Recognition of the sigma factor SigS by a designed nanobody

The starting design was a nanobody of 116 residues, seated through its CDR2 and CDR3 loops on a largely helical surface of SigS, an RNA polymerase sigma factor from Staphylococcus aureus. Binding was never measured; all structures and outcomes described here were computed predictions.

Target sequence: MKFNDVYNKHHKIIHHLLKKYNISYNYDEYYQLLLIKMWQLSQIYKPSSKQSLSSFLFTRLNFYLIDLFRQQNQLKDVILCENNSPTLTEQPTYFNEHDLRLQDIFKLLNQRERLWLKLYLEGYKQFEIAEIMSLSLSTIKLIKMSVKRKCQHNFN

Starting nanobody: QLQLVESGGGLVQAGGSMRLSCAASGTISYYAMGWHRQAPGKQRELVAKIVGDDTLYDDSVKGRFTISRDNTKNTVYLQMNSLKVEDTAVYYCAALPLRNVGQQYWGQGTQVTVSS

Co-folded model of the target and the binder:
């Protein structure tokens, strides 16, 4: 399967996923990561599967993007769905649950919380978020706790 | 070095409206853009902030002021409605780099005077 054929048919999946998760500030970096992953996934796709290539790519790219958020946030700070002690090593069977909750959480957030979460997911450190938002670190901590509480409440 | 030039200030009666502009010398989408103000004898305080399409407002101006941007003109705006005498201040444009969070850049300011 040639890269150009995969790209021309499926590149809009990447754009859709980045919009879905409100990736704004590091769009080009995430676009390149997803593009490389899409190519890798297209190489392992088995045409005999019950799943279409488009559906396969969407599902695996969506999971990959969520895993990128978890890796960036797990190394420096822990948020979203941690309260139940699920590990990031769990298989894709939890994919749709995590995807649904993140979208639902954004709907529950006020303006401060939404901006904080967008910056957090894109890998900004808490002191950088405080500078960007012109808020104290104490206020950022309260915002983070509020977002974590809303995530935990809706996860259960 | 990003340069910021404010314009649009002046004298306005209470209840009136005014629009401030901040022209930037570079691409504003790389920055968290904001408006601050300083009244006589007081410290500079945040008024509004725009980061991408996200906006934040100080409680004292929420519902009366609107921050917006035009990336093609590298310009940030502050629409000020229902002006009060306590809004009298020098208004400053500010920019903070998003990709290497560091030093904030400031404009020279524009005077807004609200008379009763």
């Amino acid at each position: 399967m040639k890269f150009n054929d995969v790209y021309n048919k499926h590149h809009k999946i990447i754009h859709h996923l980045l919009k879905k998760y409100n990736i704004s500030y590091n769009y080009d970096e995430y676009y390149q990561l997803l593009l490389i992953k899409m190519w890798q996934l297209s190489q392992i796709y088995k045409p005999s599967s019950k799943q279409s290539l488009s559906s396969f790519l969407f599902t695996r790219l969506n999971f990959y993007l969520i895993d990128l958020f978890r890796q960036q946030n797990q190394l420096k700070d822990v948020i979203l769905c941690e309260n139940n002690s699920p590990t990031l090593t769990e298989q894709p069977t939890y994919f749709n649950e995590h995807d649904l909750r993140l979208q639902d959480i954004f709907k529950l957030l006020n303006q401060r919380e939404r901006l904080w979460l967008k910056l957090y997911l894109e890998g900004y450190k808490q002191f950088e978020i405080a500078e960007i938002m012109s808020l104290s670190l104490s206020t950022i901590k309260l915002i983070k706790m509020s977002v974590k509480r809303k995530c935990q409440h809706n996860f259960n | 070095q990003l340069q910021l030039v404010e314009s649009g200030g002046g004298l306005v009666q209470a209840g009136g409206s005014m629009r401030l502009s901040c022209a930037a010398s570079g691409t504003i989408s790389y920055y968290a853009m904001g408006w601050h103000r300083q009244a006589p004898g007081k410290q500079r305080e945040l008024v509004a902030k725009i980061v991408g399409d996200d906006t934040l407002y100080d409680d004292s101006v929420k519902g009366r002021f609107t921050i917006s941007r035009d990336n093609t003109k590298n310009t940030v705006y502050l629409q000020m409605n229902s002006l009060k005498v306590e809004d009298t201040a020098v208004y400053y444009c500010a920019a903070l780099p998003l990709r290497n969070v560091g030093q904030q850049y400031w404009g020279q300011g524009t005077q807004v005077t609200v008379s009763s």

Residues are numbered sequentially along each chain, not by an antibody scheme. Binder residues Val51, Leu56, Leu96, Leu98 and Val101 covered a hydrophobic patch built around target Leu115, Ile132 and Met133. At its rim, binder Lys49 hydrogen-bonded to target Ser134 and the Ile132 backbone, while binder Asp54 formed a salt bridge with target Lys118 and a hydrogen bond with Tyr25. This design was the first reference, meaning the best design so far, from which each variant was made and against which it was judged.

Predicted affinity following Ser29→Ile, Asp53→Glu and Thr55→Pro turned out about unchanged. Binder positions 29 and 53 made no stable contact before or after. The Pro55 backbone hydrogen-bonded to target Gln111, which threonine had only grazed, but losses elsewhere, including binder Leu46 against target Ser134, may have offset this.

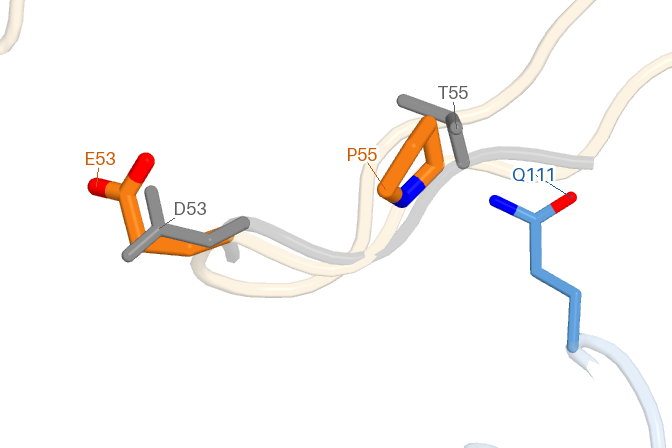
Thr55→Pro and Asp53→Glu with target Gln111; old side chains are gray, new ones orange and target residues blue. Only one of the repeated predictions is pictured each time, with dashes for its possible hydrogen bonds; the description keeps to bonds found in a majority of the models.

In simulations of the complex, the variant with Thr55→Pro, Leu96→Val and Gly102→Arg was predicted to bind about as favorably as the reference. Arg102 gained a salt bridge to target Asp77, while the shorter Val96 nearly lost touch with target Glu131 and Ile132. The new charge pair and the thinner packing may have cancelled.

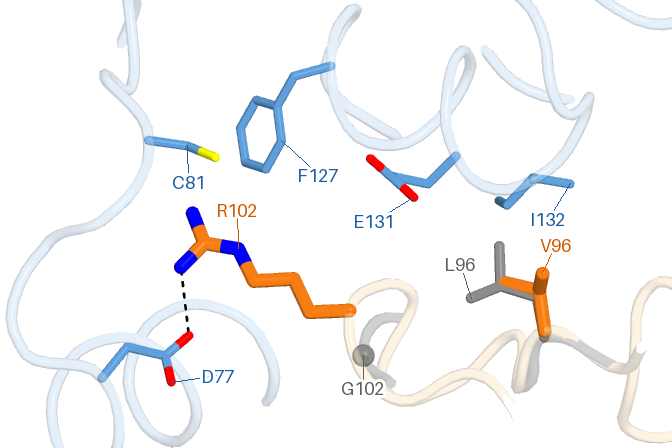
Leu96→Val and Gly102→Arg with target Asp77, Glu131 and Ile132, the old binder superposed on the new pose.

According to the prediction, Ser29→Ile, Tyr30→Asn and Thr55→Pro made the binder no better or worse at holding the target. Asn30 only brushed target Tyr25 and Asp28. Pro55 lay against target Gln111 and bonded to it through the backbone, but binder Leu56 left that same residue, suggesting an even exchange.

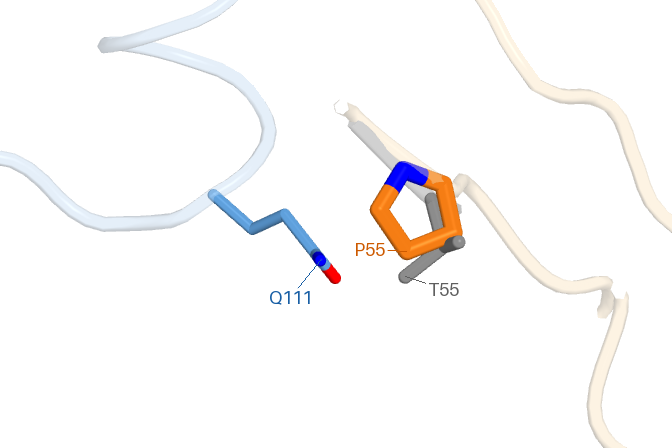
Thr55→Pro with target Gln111.

Computed affinity following Val51→Gln, Asp54→Trp, Leu56→Tyr and Leu98→Met was far lower. All four original residues had engaged the target, and the variant could not be placed with confidence. Putting a polar amide on the hydrophobic patch, removing the charge partner of target Lys118 and adding bulky rings were all plausible causes.

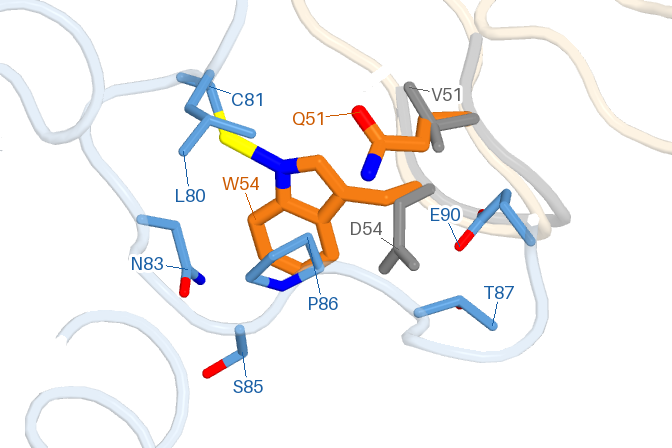
Asp54→Trp and Val51→Gln with target Leu80, Cys81, Asn83 and Glu90, the old binder superposed on the new pose.

The variant with Asn100→Ser, Gly102→Arg and Gln103→Tyr was predicted to bind less favorably than the reference. None of these CDR3 positions held the target before or after, and binder Arg99 even gained a salt bridge to target Glu29. The contacts did not explain the decline.

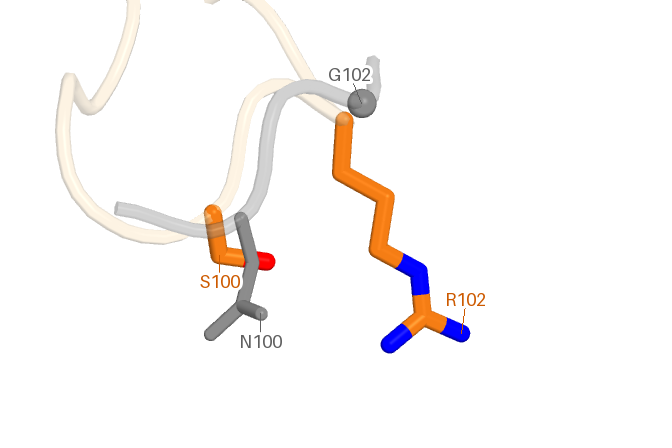
Asn100→Ser and Gly102→Arg, with no target residue near enough to draw.

Leu56→Ile and Leu98→Ile were predicted to make the binder better at holding the target. Like the leucine before it, Ile56 in CDR2 rested on target Gln111, Arg112, Leu115 and Met133. Ile98 in CDR3 kept the packing against target Tyr25 and Ile132 and the backbone hydrogen bond to Tyr124. With the partners unchanged, the gain may have come from shape, since isoleucine branches closer to the backbone and adopts fewer conformations. Both edits entered the new reference.

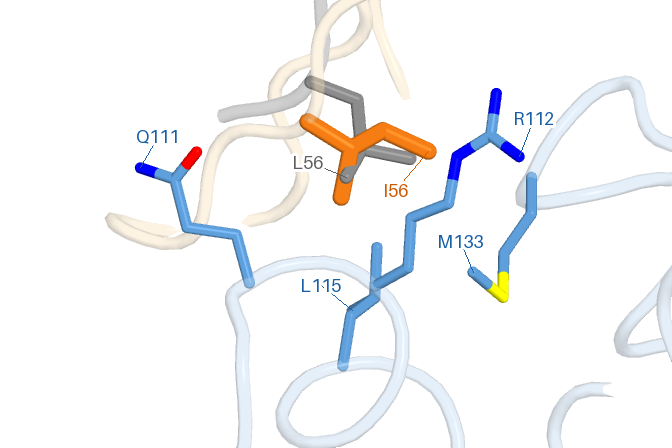
Leu56→Ile with target Gln111, Arg112, Leu115 and Met133.

Modelled affinity after Thr55→Pro, Ile56→Leu and Leu96→Thr stayed about the same. Leu56 did not reach target Met133, but the backbones of binder Pro55 and Tyr57 bonded to target Gln111. Thr96 still lay against target Glu131 and Ile132, suggesting that this site could accept a smaller, partly polar side chain.

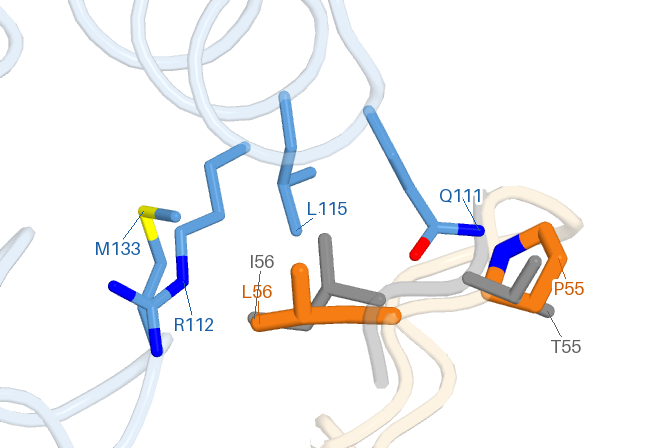
Ile56→Leu and Thr55→Pro with target Gln111, Arg112, Leu115 and Met133.

In the modelled complex, the variant with Tyr30→Asn, Leu96→Ile, Ile98→Leu and Gly102→Arg bound slightly more favorably than the reference. Ile96 kept target Ile132 but released Glu131, which took a hydrogen bond from binder Gln104, arguably a more suitable partner for a carboxylate. Leu98 made the same contacts as isoleucine, and Asn30 and Arg102 had no lasting partners. No single edit could be credited, and all four were carried forward as the reference.

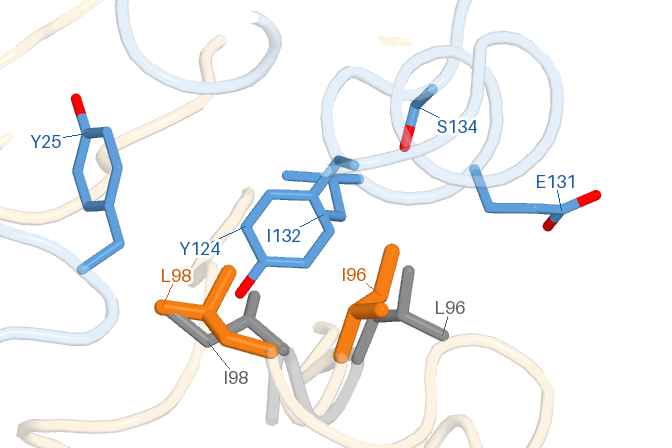
Ile98→Leu and Leu96→Ile with target Tyr25, Tyr124, Glu131 and Ile132.

According to the prediction, Thr55→Pro and Ile56→Leu probably made the binder worse at holding the target. Backbone bonds to target Gln111 replaced the one made by threonine, and position 56 kept its partners. The losses lay in CDR3, where Ile96 left target Ile132 and Leu98 left target Tyr25, perhaps through a small shift in seating.

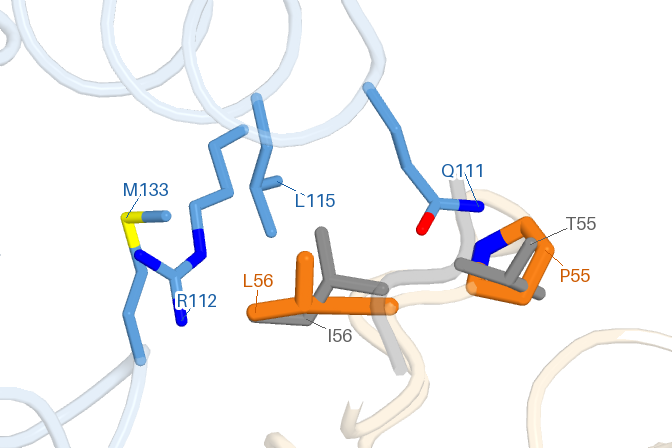
Ile56→Leu and Thr55→Pro beside target Gln111, Arg112, Leu115 and Met133.

Predicted affinity following Ala32→Tyr and Lys49→Tyr turned out far lower, and no reliable binding geometry emerged. Lys49 had hydrogen-bonded to target Ser134 and the Ile132 backbone while lying along Met133, a task suited to a slender chain ending in an amine. Ala32 in CDR1 had just reached target Ile132, so a ring there may have lacked room. Either edit could have been responsible.

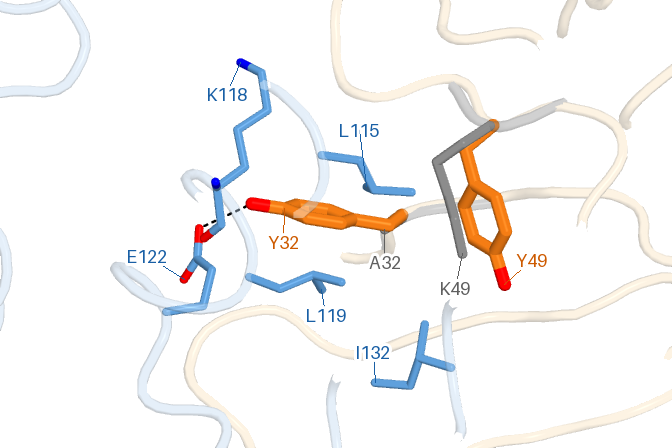
Ala32→Tyr and Lys49→Tyr with target Leu115, Lys118, Leu119 and Ile132, the old binder superposed on the new pose.

The variant with Gly52→Phe, Thr55→Tyr, Leu98→Ile and Arg99→Ala was computed to bind far less favorably, and its position on the target was uncertain. Alanine removed the salt bridge to target Glu29, while aromatic rings replaced small CDR2 residues beside target Tyr25 and Gln111. Because Ile98 had been accommodated earlier, crowding or the lost charge seemed the likelier cause.

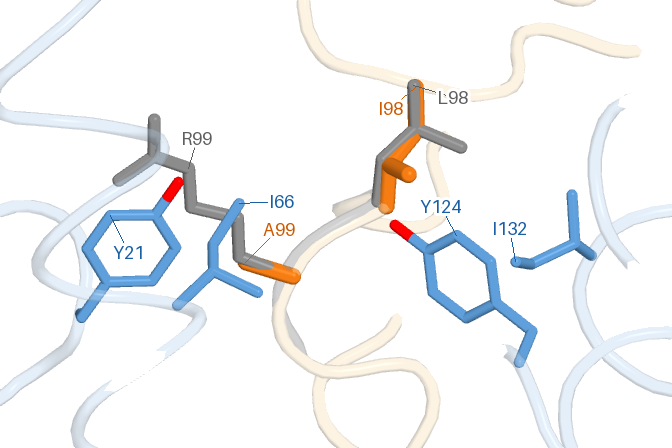
Leu98→Ile and Arg99→Ala with target Tyr21, Ile66, Tyr124 and Ile132, the old binder superposed on the new pose.

Ser29→Ile and Thr55→Pro left the binder with a weaker predicted hold on the target. Ile29 found no partner. Proline, which has no hydroxyl, gave up the hydrogen bond to target Gln111, and binder Leu98 came away from target Tyr25. Those losses were at most a partial explanation.

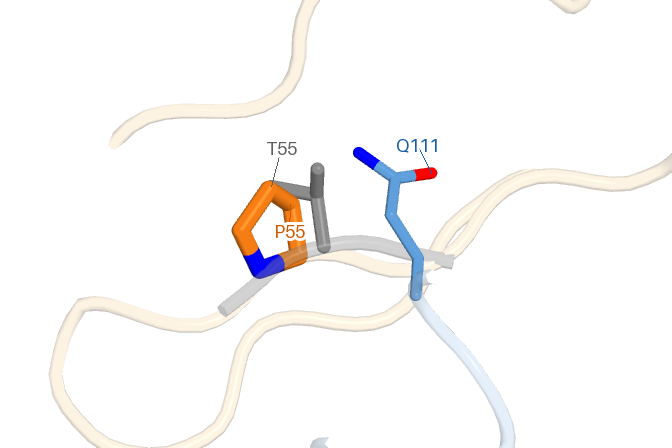
Thr55→Pro beside target Gln111.

Computed affinity after Ser29→Ile, Thr55→Pro and Ile56→Leu was far lower. Binder Ile29 and Asn30 settled on target Asn22, while binder Val51, Asp54 and Leu98 all lost target Tyr25. Only Leu56 distinguished this variant from the preceding one, which pointed to a preference for isoleucine in this setting, although leucine touched the same residues.

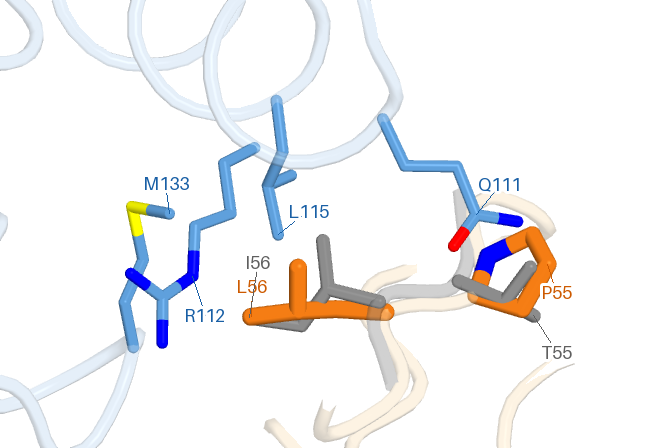
Ile56→Leu and Thr55→Pro with target Gln111, Arg112, Leu115 and Met133, the old binder superposed on the new pose.

In simulations, the variant with Ser29→Ile, Asp53→Glu and Ile56→Leu was predicted to bind less favorably than the reference. Ile29 and Glu53 stayed free of the target. Leu56 retained only target Arg112, losing Gln111, Leu115 and Met133, and binder Thr55 and Ile96 also lost their partners. Poorer coverage of the hydrophobic patch may have contributed.

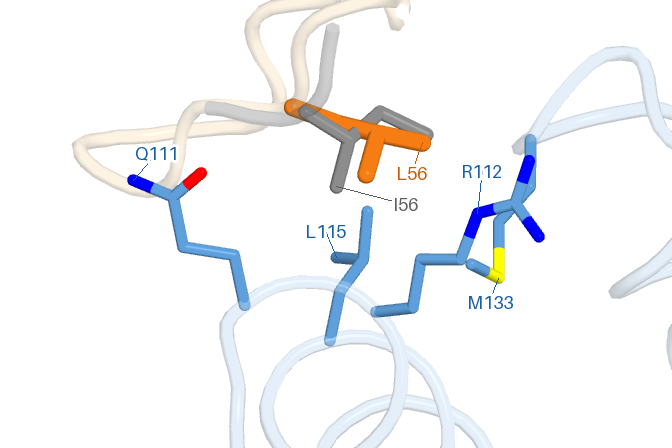
Ile56→Leu with target Gln111, Arg112, Leu115 and Met133.

According to the prediction, Thr55→Pro and Pro97→Asn made the binder neither better nor worse at holding the target. Pro55 again forfeited the bond to target Gln111. Asn97 had no stable contact, but nearby binder Arg99 gained hydrogen bonds to target Asn26 and the Tyr25 backbone. Removing the proline ring may have freed CDR3 to compensate.

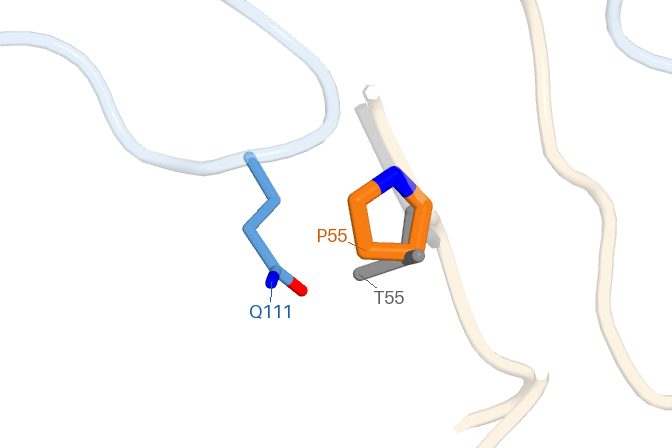
Thr55→Pro and target Gln111.

Modelled affinity following Thr55→Pro, Ile56→Leu and Pro97→Asn was essentially unchanged. Position 56 kept its partners, and binder Asn30 engaged target Tyr21 and Asn22 as contacts with Tyr25 fell away. The same edits without Asn97 had probably been unfavorable, so asparagine may have helped indirectly, through the shape of the loop.

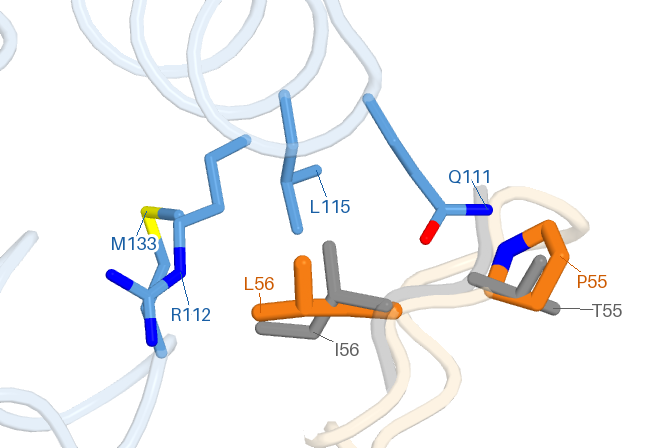
Ile56→Leu and Thr55→Pro beside target Gln111, Arg112, Leu115 and Met133, the old binder superposed on the new pose.

The variant with Asn30→Tyr, Ile56→Leu, Ile96→Leu and Pro97→Asp was computed to bind about as favorably as the reference. Both leucines lay on the hydrophobic patch, and Asp97 had no partner. Binder Tyr30 and Arg99 engaged target Tyr21 and Asn22, perhaps balancing the contacts that CDR2 lost with target Tyr25 and Lys118.

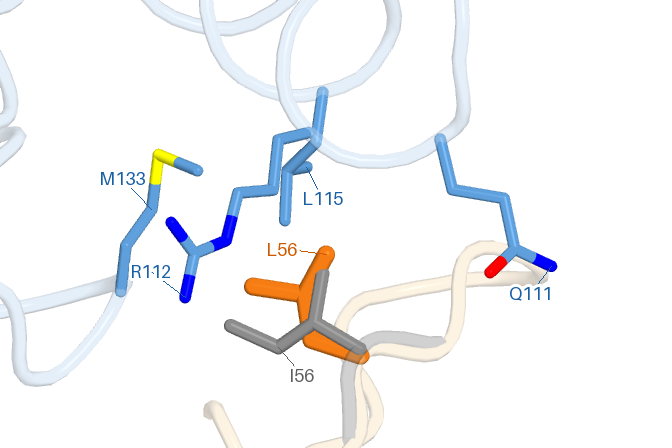
Ile56→Leu with target Gln111, Arg112, Leu115 and Met133, the old binder superposed on the new pose.

Val51→Trp, Thr55→Ser and Leu98→Val were predicted to make the binder worse at holding the target. Despite its size, Trp51 kept only target Leu115, and Ser55 failed to maintain the bond to target Gln111. The shorter Val98 lay against target Tyr124 and Ile132 but no longer Tyr25. A poorer match of side-chain sizes to the surface was a reasonable inference.

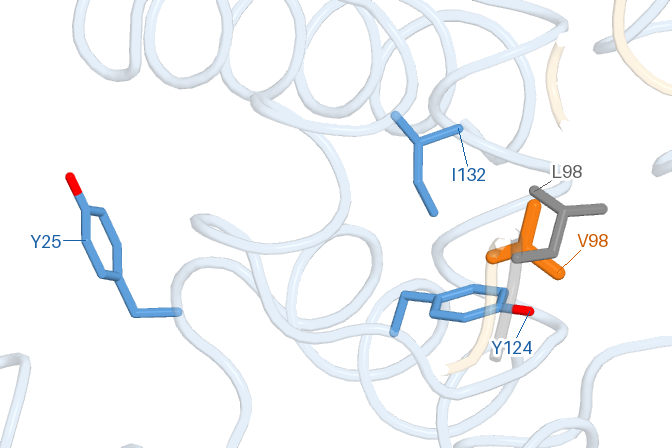
Leu98→Val with target Tyr25, Tyr124 and Ile132.

Predicted affinity following Ser29→Ile, Asp53→Glu and Pro97→Asn turned out higher, and this variant became the reference. Ile29 rested on target Asn22, where serine had made no contact, and binder Asn30 and Leu98 reached target Tyr21. Glu53 and Asn97 had no partners, and CDR2 gave up hydrogen bonds to target Tyr25 and Gln111. Ile29 and Glu53 had appeared earlier without benefit, so the gain probably depended on the combination, perhaps a freer CDR3 together with the retained Ile56.

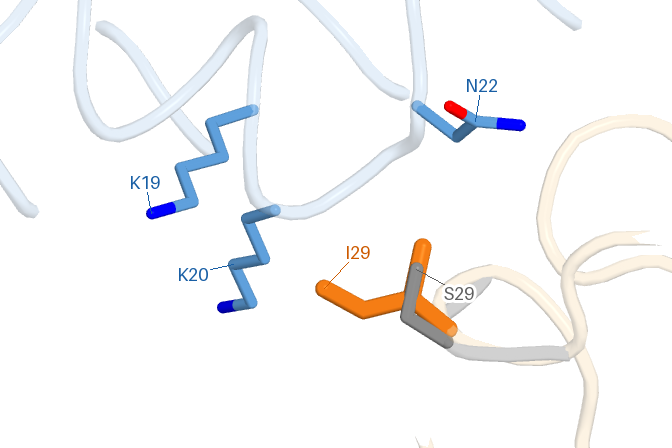
Ser29→Ile with target Lys19, Lys20 and Asn22, the old binder superposed on the new pose.

This variant was the best overall, with a confidently modelled interface and predicted binding far better than that of the starting design. It carried Ser29→Ile, Tyr30→Asn, Asp53→Glu, Leu56→Ile, Leu96→Ile, Pro97→Asn and Gly102→Arg.

Final nanobody: QLQLVESGGGLVQAGGSMRLSCAASGTIINYAMGWHRQAPGKQRELVAKIVGEDTIYDDSVKGRFTISRDNTKNTVYLQMNSLKVEDTAVYYCAAINLRNVRQQYWGQGTQVTVSS

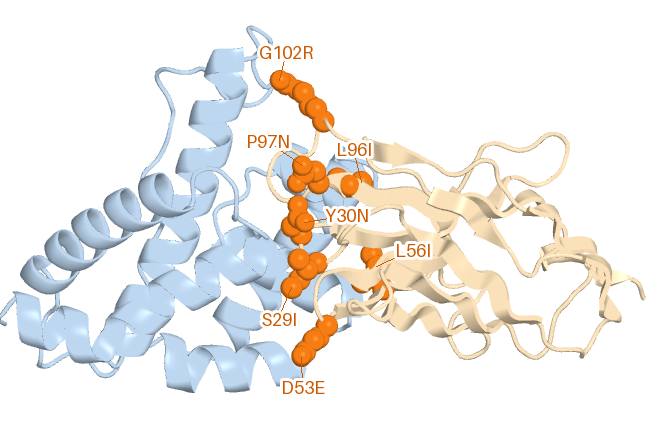
The whole final complex, with the target pale blue, the binder pale orange and the side chains that differ from the start as orange spheres.

Against this target, the predictions favored a core of medium-sized aliphatic side chains: binder Val51, Ile56, Ile96, Leu98 and Val101 over target Leu115, Ile132 and Met133. Isoleucine was the safer choice at binder position 56, since no variant restoring leucine there improved on its reference, whereas position 98 accepted either isomer. Around the core they favored complementary polar groups, with binder Lys49 at target Ser134 and the Ile132 backbone, binder Asp54 at target Lys118, and binder Gln104 at target Glu131.

The favored design also covered an adjoining surface. Binder Ile29 and Asn30 met target Asn22, binder Arg99 spanned target Tyr21, Asn22, Phe69 and Asn73, and binder Arg102 paired with target Asp77. This arrangement came with asparagine in place of proline at binder position 97, although that edit did not bring a gain in every combination.

The predictions disfavored every variant that put aromatic rings at binder positions 32, 49, 51, 52, 54, 55 or 56, though always alongside other edits, and no variant with Pro55 brought an improvement. They favored keeping the charged anchors, adjusting the core only by small changes of shape, and extending the contact through CDR1 and CDR3.